Researcher: The target is the Ricin B lectin domain-containing protein from Suillus, which may be one domain of a longer chain: MRTGTYKLANVARPGQYVSLVDGNIVGHSEEPGIMIEWFAMFHEGELATFQAVSNGEILEEYIYFDSKTQSLTCSKNPWLFWISESPRSPKFFSIDIECTDLTWTLTSWDENSPIEAQSNIGSTQQLWMFERNDLMNNSI
The binder is an 87-residue minibinder, and its starting sequence is: MKTVKEGVEYLKENSDKYTVGEIGSLLITFIMLAPEDQEEFFKKLFRHYKNLLKAYREVKKEKGFVSPEKQRELLMKALDKAEKELN

The predicted pose of the binder on its target:
């Protein structure tokens, strides 16, 4: 997968995206003023960092995994997540905390539901679609 | 931190302070701080880090967990290999 800006849609609820709201990593629908774009930088094809994007500007805000609380947080420090293709579809990916059994999990369908690191059970709540946002694309 | 070799030395001396995942965060920070002429060495470091993660996953799959002693063994093996490749 290529470095670039993405929206990360949940497979169980495709209208819910990974979002940064009031400093929290949550699921949220696409609405004006809601941050759902992430600059994903890939290393060795399967390792990625995620930086928040606001109005086309890449911010110094990363999705981070706090090992002490085992929670997804926002930080100035990056975290390298492992991106795994699901056996269910080449379009579905888990975003794993390496050296654990934990993976990004959408916890409910409500707006601002926490995205948590939970044991990977193969649930569609733990699968994501990477929707590329090509800022240089003038067609649509 | 001035060189990738210095970064590897730091990690070997301080690996007990970090999880393997936190080491990934440090590698990104090292790239941000390092001189431009170190880029090829960082590619090698990321390859060794990826191989470490694969080794960790295989042990976890087989045993259900990875003991702290095994995690450190795998990490030190990866750092030693990286150090040899940088020389």
């Amino acid at each position: 997968m290529r470095t670039g800006t993405y929206k990360l849609a949940n497979v169980a609820r495709p209208g819910q995206y990974v979002s940064l709201v009031d400093g929290n990593i949550v699921g949220h629908s696409e609405e004006p003023g809601i941050m759902i774009e992430w600059f994903a930088m890939f290393h060795e094809g399967e390792l990625a960092t995620f930086q928040a994007v606001s109005n086309g500007e890449i911010l110094e805000e990363y999705i981070y995994f706090d090992s002490k609380t085992q929670s997804l947080t926002c930080s100035k420090n990056p975290w390298l997540f492992w991106i795994s293709e699901s056996p269910r579809s080449p379009k579905f990916f888990s975003i794993d905390i390496e050296c654990t059994d934990l993976t990004w999990t959408l916890t409910s369908w409500d707006e601002n539901s926490p995205i948590e690191a939970q044991s990977n059970i193969g649930s569609t709540q733990q699968l994501w679609m990477f929707e590329r946002n090509d800022l240089m694309n003038n067609s649509i | 931190m001035k060189t990738v070799k210095e970064g590897v030395e730091y990690l070997k001396e301080n690996s007990d302070k970090y999880t393997v995942g936190e080491i990934g965060s440090l590698l990104i920070t090292f790239i941000m701080l390092a001189p431009e002429d170190q880029e090829e060495f960082f590619k090698k470091l990321f390859r060794h880090y990826k191989n470490l993660l694969k080794a960790y996953r295989e042990v976890k799959k087989e045993k259900g967990f990875v003991s702290p002693e095994k995690q450190r063994e795998l990490l030190m093996k990866a750092l030693d290999k990286a150090e040899k490749e940088l020389n």
Where do the two meet?

Modeller: Helices 2 and 3 of the binder lie on a target surface that mixes greasy and acidic residues. From helix 2, Ile28 packs against the target's His43, Thr49, Pro78 and Leu80, while Glu22 hydrogen-bonds to Ser67 and packs on Trp79. From helix 3, Phe46, Tyr49 and Leu53 cover His43, Leu47, Leu80, Trp82 and Glu98. Lys50 forms a salt bridge with the target's Glu46, and Tyr56 hydrogen-bonds to the backbone of Cys99.

Researcher: How firm is any of this?

Modeller: It is all computed. The structures are predicted, and each verdict on binding comes from scoring their interfaces, not from a measurement.

Researcher: The first step pairs T29V on helix 2 with E69A on helix 4. Might the double variant be expected to bind the target more poorly?

Modeller: No; it is predicted to bind better, and it becomes the running best. Thr29 only grazes the target's Pro78, whereas Val29 packs against it, perhaps because valine is the greasier side chain. Residue 69 has no steady target contact before or after. The two substitutions came together, so neither can take the credit alone.

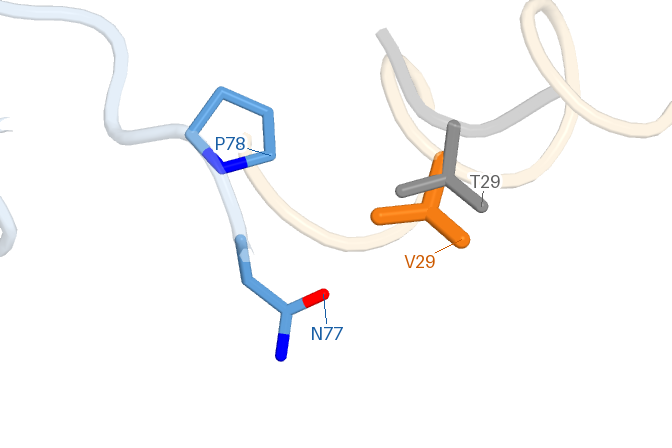
T29V in close-up, with the old side chain in gray, the new one in orange and the target's Asn77 and Pro78 in blue. These views use one predicted model apiece and draw its polar contacts as dashes; the text goes by what most predictions agree on, which may be fewer bonds.

Researcher: Next come E22R and V29A, both on helix 2. Relative to the running best, would the pair be expected to raise or lower binding to the target?

Modeller: Lower it, most likely, and by a wide margin, so the running best stays. Glu22 had hydrogen-bonded to the target's Ser67 and packed on Trp79, and Val29 had packed on Pro78. With both changed, the model can't settle on a dependable placement, so there are no new contacts to interpret. One substitution reverses a charge and the other trims a greasy side chain; this step can't separate them.

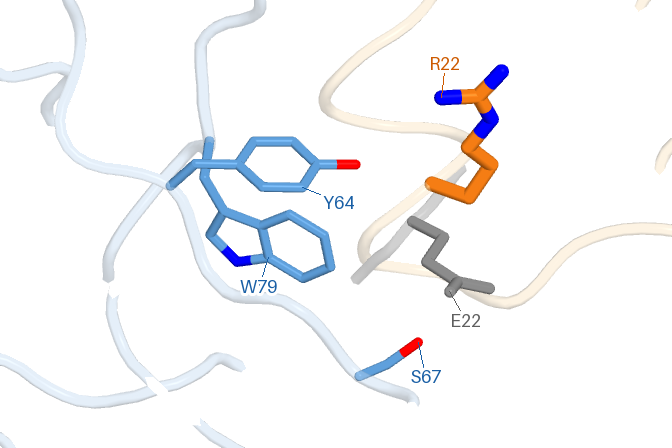
E22R in close-up, with the target's Tyr64, Ser67 and Trp79.

Researcher: Y56F, on helix 3, removes one hydroxyl. Is it correct to say that this variant outperforms the running best in binding the target?

Modeller: Incorrect; it is predicted to underperform, and it is set aside. Tyr56 packs on the target's Cys99 and hydrogen-bonds to that residue's backbone. Phe56 keeps the packing but has no hydroxyl to make the bond. The binder's Arg57 gains a hydrogen bond to the target's Ser84, which apparently doesn't compensate.

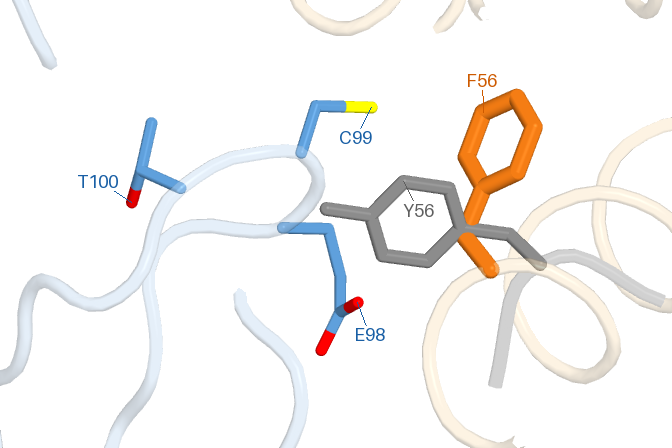
Y56F in close-up, with the target's Glu98, Cys99 and Thr100.

Researcher: One residue along is R57N. Rank it against the running best: which binds the target more strongly?

Modeller: The running best, by prediction, so Arg57 stays. Arg57 packs on the target's Trp82 and Glu98; the shorter, uncharged Asn57 touches Cys99 instead. Nearby, the binder's Leu53 picks up Cys99, but Lys50 loses Leu47 and Tyr56 loses its hydrogen bond to the Cys99 backbone. Arginine's length and positive charge probably suit this acidic, aromatic patch better.

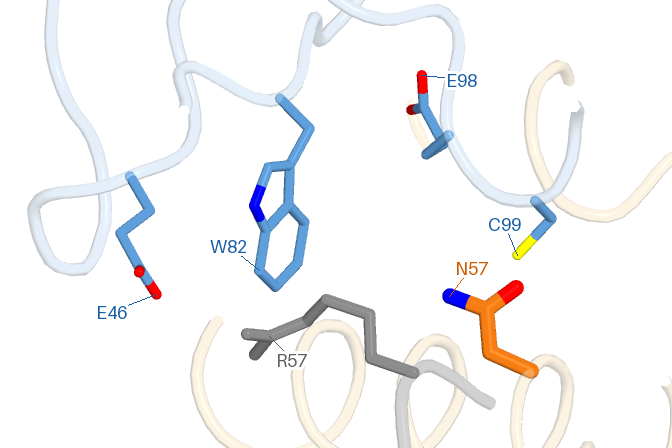
R57N in close-up, with the target's Glu46, Trp82, Glu98 and Cys99.

Researcher: Back on helix 2, E22D keeps the negative charge but shortens the side chain. Might it be expected to bind the target more poorly?

Modeller: Yes, much poorer binding is expected, and the substitution is dropped. Glu22 reaches both Ser67 and Trp79 on the target. With Asp22, the predicted complex is too uncertain to show what replaces those contacts. Since the charge is unchanged, the lost length is the likely problem.

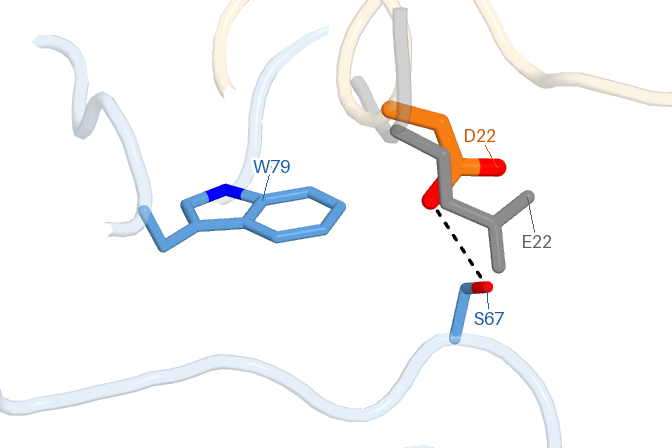
E22D in close-up, with the target's Ser67 and Trp79.

Researcher: F46M, on helix 3, swaps an aromatic ring for a flexible, unbranched side chain. Relative to the running best, would it be expected to raise or lower binding to the target?

Modeller: Raise it, most likely, and by a large step; F46M is carried forward. Phe46 packs on the target's His43 and Leu80, and Met46 packs on the same two residues. The contact list therefore doesn't explain the gain. Methionine's flexibility may let it fit there more easily, but that is only an inference.

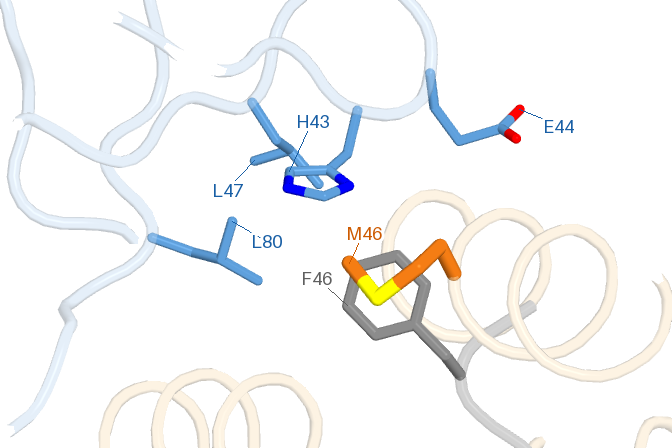
F46M in close-up, with the target's His43, Glu44, Leu47 and Leu80.

Researcher: L53D places a negative charge in the middle of helix 3. Is it correct to say that this variant outperforms the running best in binding the target?

Modeller: Incorrect; it is predicted to underperform badly, and Leu53 stays. Leu53 packs on the target's Leu47, Trp82 and Glu98. With Asp53, no trustworthy arrangement of the complex emerges. A charged side chain is a poor partner for leucine and tryptophan, which probably accounts for the drop.

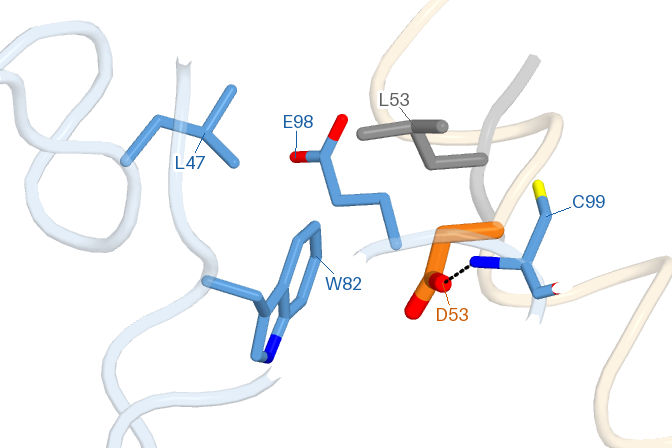
L53D in close-up, with the target's Leu47, Trp82, Glu98 and Cys99.

Researcher: M32I sits on helix 2, at the fringe of the site. Rank it against the running best: which binds the target more strongly?

Modeller: The variant appears stronger in the predictions, and it becomes the running best. The contacts don't show why: Met32 has only a glancing touch on the target's Tyr62, and so does Ile32.

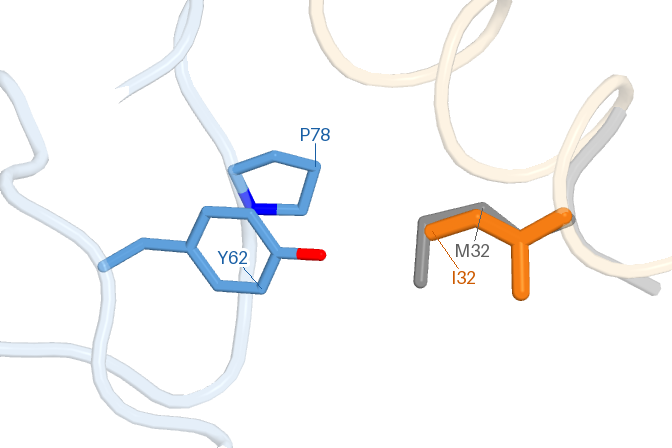
M32I in close-up, with the target's Tyr62 and Pro78.

Researcher: K50I, on helix 3, replaces a charged side chain with a greasy one. Might it be expected to bind the target more poorly?

Modeller: Yes, far poorer binding is expected, so Lys50 stays. Lys50 hydrogen-bonds to the backbone of the target's Glu44, forms a salt bridge with Glu46, and packs on Glu44, Leu47 and Trp82. Ile50 still packs on Glu44 and Leu47, and adds His43, but can't form the polar bonds. The binder's Met46 also loses His43 and Glu44, and Arg47 loses its packing on Glu44. Losing a positive charge beside two acidic residues is the likely cost.

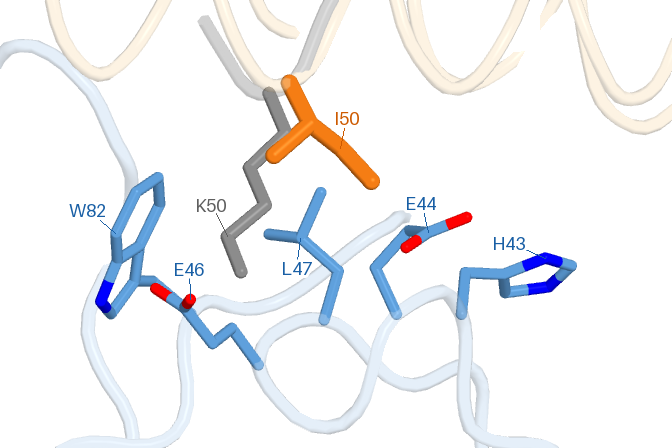
K50I in close-up, with the target's His43, Glu44, Glu46, Leu47 and Trp82.

Researcher: D16K reverses a charge on helix 1. Relative to the running best, would it be expected to raise or lower binding to the target?

Modeller: Neither; it would likely leave binding about unchanged, and it isn't adopted. Neither Asp16 nor Lys16 has a steady contact with the target, which fits the flat result.

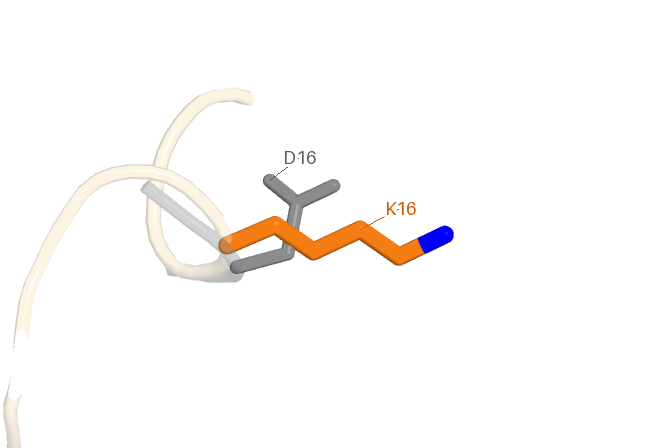
D16K in close-up, with no target residue near enough to be drawn.

Researcher: I28L, on helix 2, only moves a branch point in a greasy side chain. Is it correct to say that this variant outperforms the running best in binding the target?

Modeller: Incorrect; it is predicted to underperform by a wide margin, and Ile28 stays. Both Ile28 and Leu28 pack on the target's His43, Thr49, Pro78 and Leu80. The losses are at neighbouring positions: the binder's Val29 no longer packs on Pro78, and Met46 no longer packs on His43 or Glu44. The change of shape may disturb those neighbours.

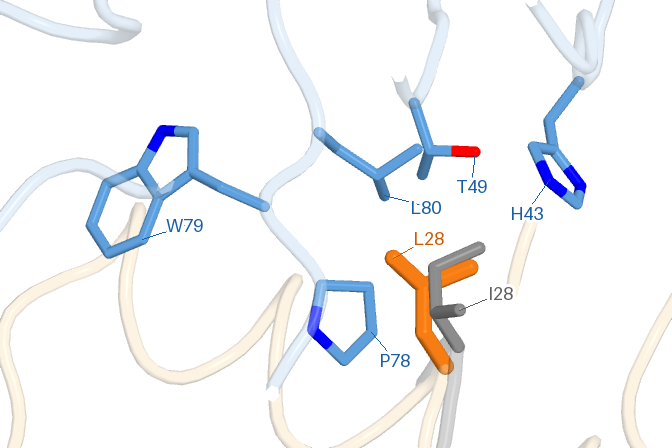
I28L in close-up, with the target's His43, Thr49, Pro78, Trp79 and Leu80.

Researcher: This step combines I32M, which restores the earlier methionine, with K50I. Rank the pair against the running best: which binds the target more strongly?

Modeller: The running best is predicted to bind more strongly, so the pair is rejected. Residue 32 only brushes the target's Tyr62 in either form. Ile50 packs on Glu44 and Leu47 but again lacks the lysine's salt bridge with Glu46 and hydrogen bond to the Glu44 backbone. Met46 loses His43 and Glu44, and Arg47 loses its packing on Glu44. Lys60 gains a hydrogen bond to the backbone of Thr100. The lost positive charge is again the likeliest reason, though the pair can't prove it.

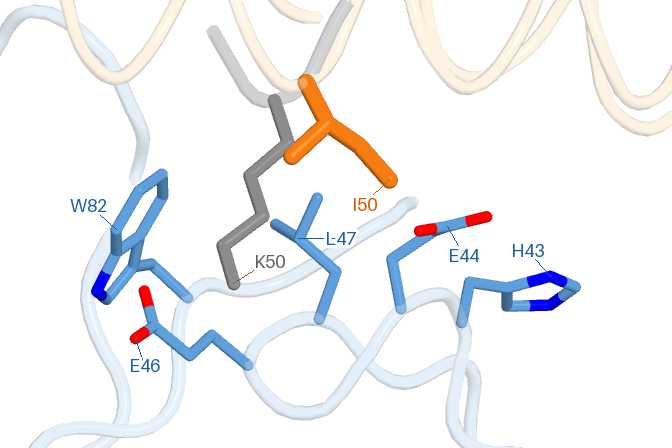
K50I, from the step that also carries I32M, with the target's His43, Glu44, Glu46, Leu47 and Trp82.

Researcher: I28F puts an aromatic ring at position 28. Might it be expected to bind the target more poorly?

Modeller: Yes, much poorer binding is expected, and it goes no further. Phe28 keeps the target's His43, Thr49 and Pro78 and gains Met41, but loses Leu80. The binder's Phe42 gains His43, while Met46 loses Glu44, and both Lys50 and Leu53 lose Leu47. The ring is probably too bulky to sit here without disturbing helix 3's contacts.

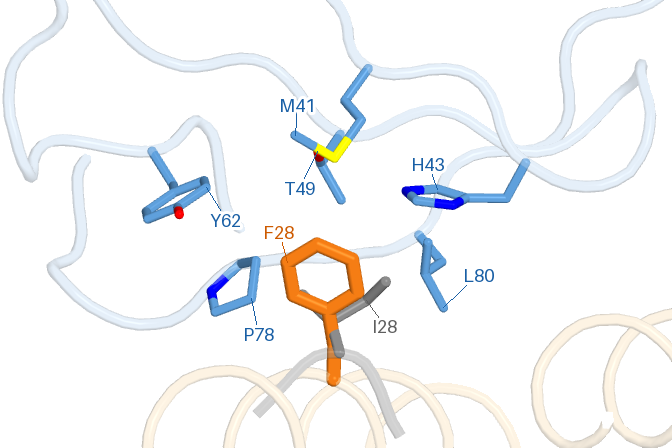
I28F in close-up, with the target's Met41, His43, Thr49, Tyr62, Pro78 and Leu80.

Researcher: E22I removes the charge at position 22. Relative to the running best, would it be expected to raise or lower binding to the target?

Modeller: Lower it, most likely, and severely, so Glu22 stays. In the current running best, Glu22 packs on the target's Trp79 without the earlier hydrogen bond to Ser67, and Ile22 packs on Trp79 too. Elsewhere, Arg47 loses a salt bridge with Glu44 and Lys60 loses one with Asp101, while Lys50 gains packing on Glu46. The local contact doesn't explain the size of the drop; losing glutamate's polar, charged end may matter.

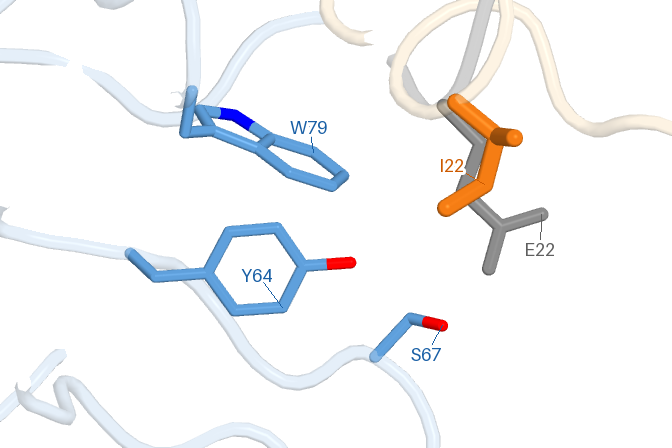
E22I in close-up, with the target's Tyr64, Ser67 and Trp79.

Researcher: Now G24M on helix 2 and K54W on helix 3, together. Is it correct to say that the double variant outperforms the running best in binding the target?

Modeller: Incorrect; it is predicted to underperform heavily, and both are discarded. Gly24 lies lightly against the target's Leu80, and Lys54 packs on Trp82. With both replaced, the predicted placement is unreliable. Two much bulkier side chains may crowd the interface, but which one does the harm is unknown.

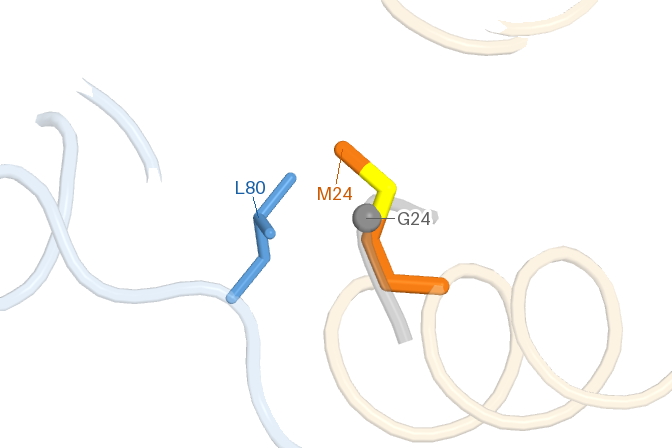
G24M, from the step that also carries K54W, with the target's Leu80.

Researcher: L53R tries a positive charge at position 53. Rank it against the running best: which binds the target more strongly?

Modeller: The running best, by a wide predicted margin, so Leu53 remains. Leu53 packs on the target's Leu47, Trp82 and Glu98; with Arg53 the model finds no pose it can support. Even with acidic Glu98 nearby, a long charged side chain seems unsuited to this greasy spot.

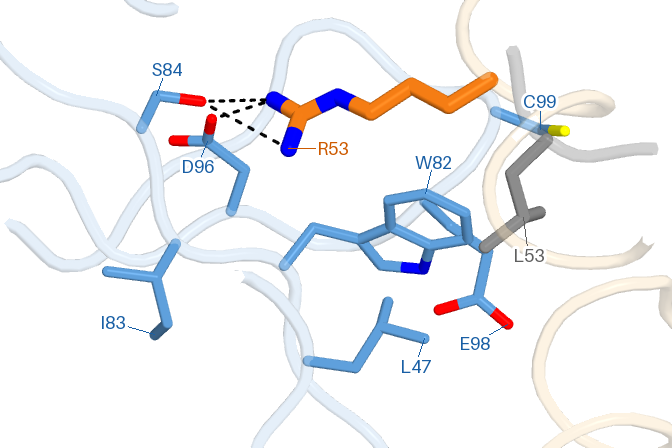
L53R in close-up, with the target's Leu47, Trp82, Ile83, Ser84, Asp96, Glu98 and Cys99.

Researcher: L53D returns, now on a running best that includes M32I. Might it be expected to bind the target more poorly?

Modeller: Yes, far poorer binding is expected, as before, and it is refused again. Leu53's packing on the target's Leu47, Trp82 and Glu98 gives way to a complex the model can't place reliably. The likely reason is also the same: a charge where a greasy side chain belongs.

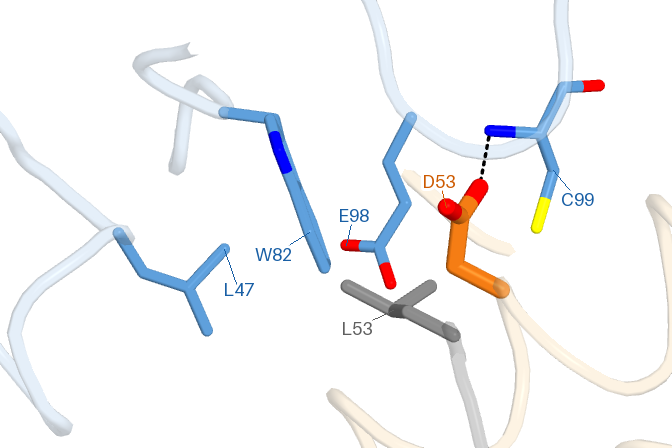
L53D on the later running best, with the target's Leu47, Trp82, Glu98 and Cys99.

Researcher: Y49T, on helix 3, exchanges a large aromatic side chain for a small polar one. Relative to the running best, would it be expected to raise or lower binding to the target?

Modeller: Lower it, most likely, and by a lot, so Tyr49 stays. Tyr49 packs on the target's Leu47 and Leu80. With Thr49 in the binder, the complex has no clear predicted position. Threonine is probably too small to cover both leucines.

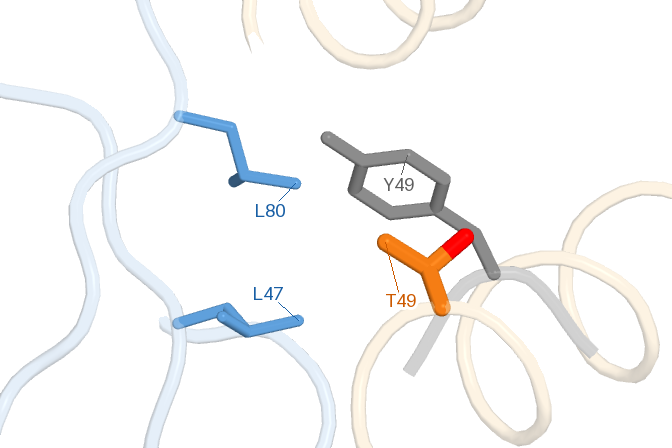
Y49T in close-up, with the target's Leu47 and Leu80.

Researcher: Which design stands at the end?

Modeller: The one carrying T29V, M32I, F46M and E69A, predicted to bind far more strongly than the start: MKTVKEGVEYLKENSDKYTVGEIGSLLIVFIILAPEDQEEFFKKLMRHYKNLLKAYREVKKEKGFVSPAKQRELLMKALDKAEKELN

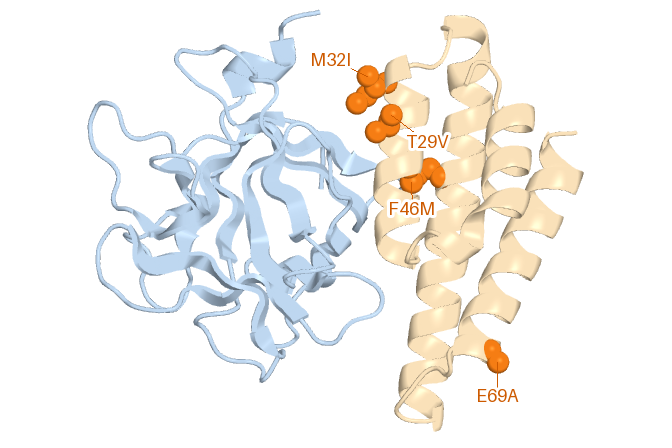
The whole final complex, with the target in pale blue, the binder in pale orange and the side chains that differ from the start as orange spheres.

Researcher: What, then, does this target want from a binder?

Modeller: The predictions favor a greasy core with well-placed charges around it. At the core, position 53 wants leucine, since both acidic and basic replacements fail against the target's Leu47 and Trp82. Position 49 wants a large side chain such as tyrosine over Leu47 and Leu80. Position 28 wants isoleucine specifically: leucine and phenylalanine are greasy too, yet both fare far worse. Position 46 favors methionine over phenylalanine.

Around that core, Lys50 answers the target's Glu44 and Glu46, and isoleucine fails there both alone and paired with I32M. Arg57 suits Trp82 better than asparagine does, and Tyr56 needs its hydroxyl for the Cys99 backbone. Position 22 wants glutamate: aspartate and isoleucine each fail alone, while arginine was tried only alongside V29A.

Some lessons stay tentative. Val29 looks useful against Pro78, but it arrived with E69A. Ile32 helps for no visible reason. Gly24 and Lys54 are safest left alone, though only their joint replacement was tried. Position 16, away from the interface, appears tolerant. Above all, avoid charges in the greasy center, and avoid giving up the lysine that faces the acidic edge.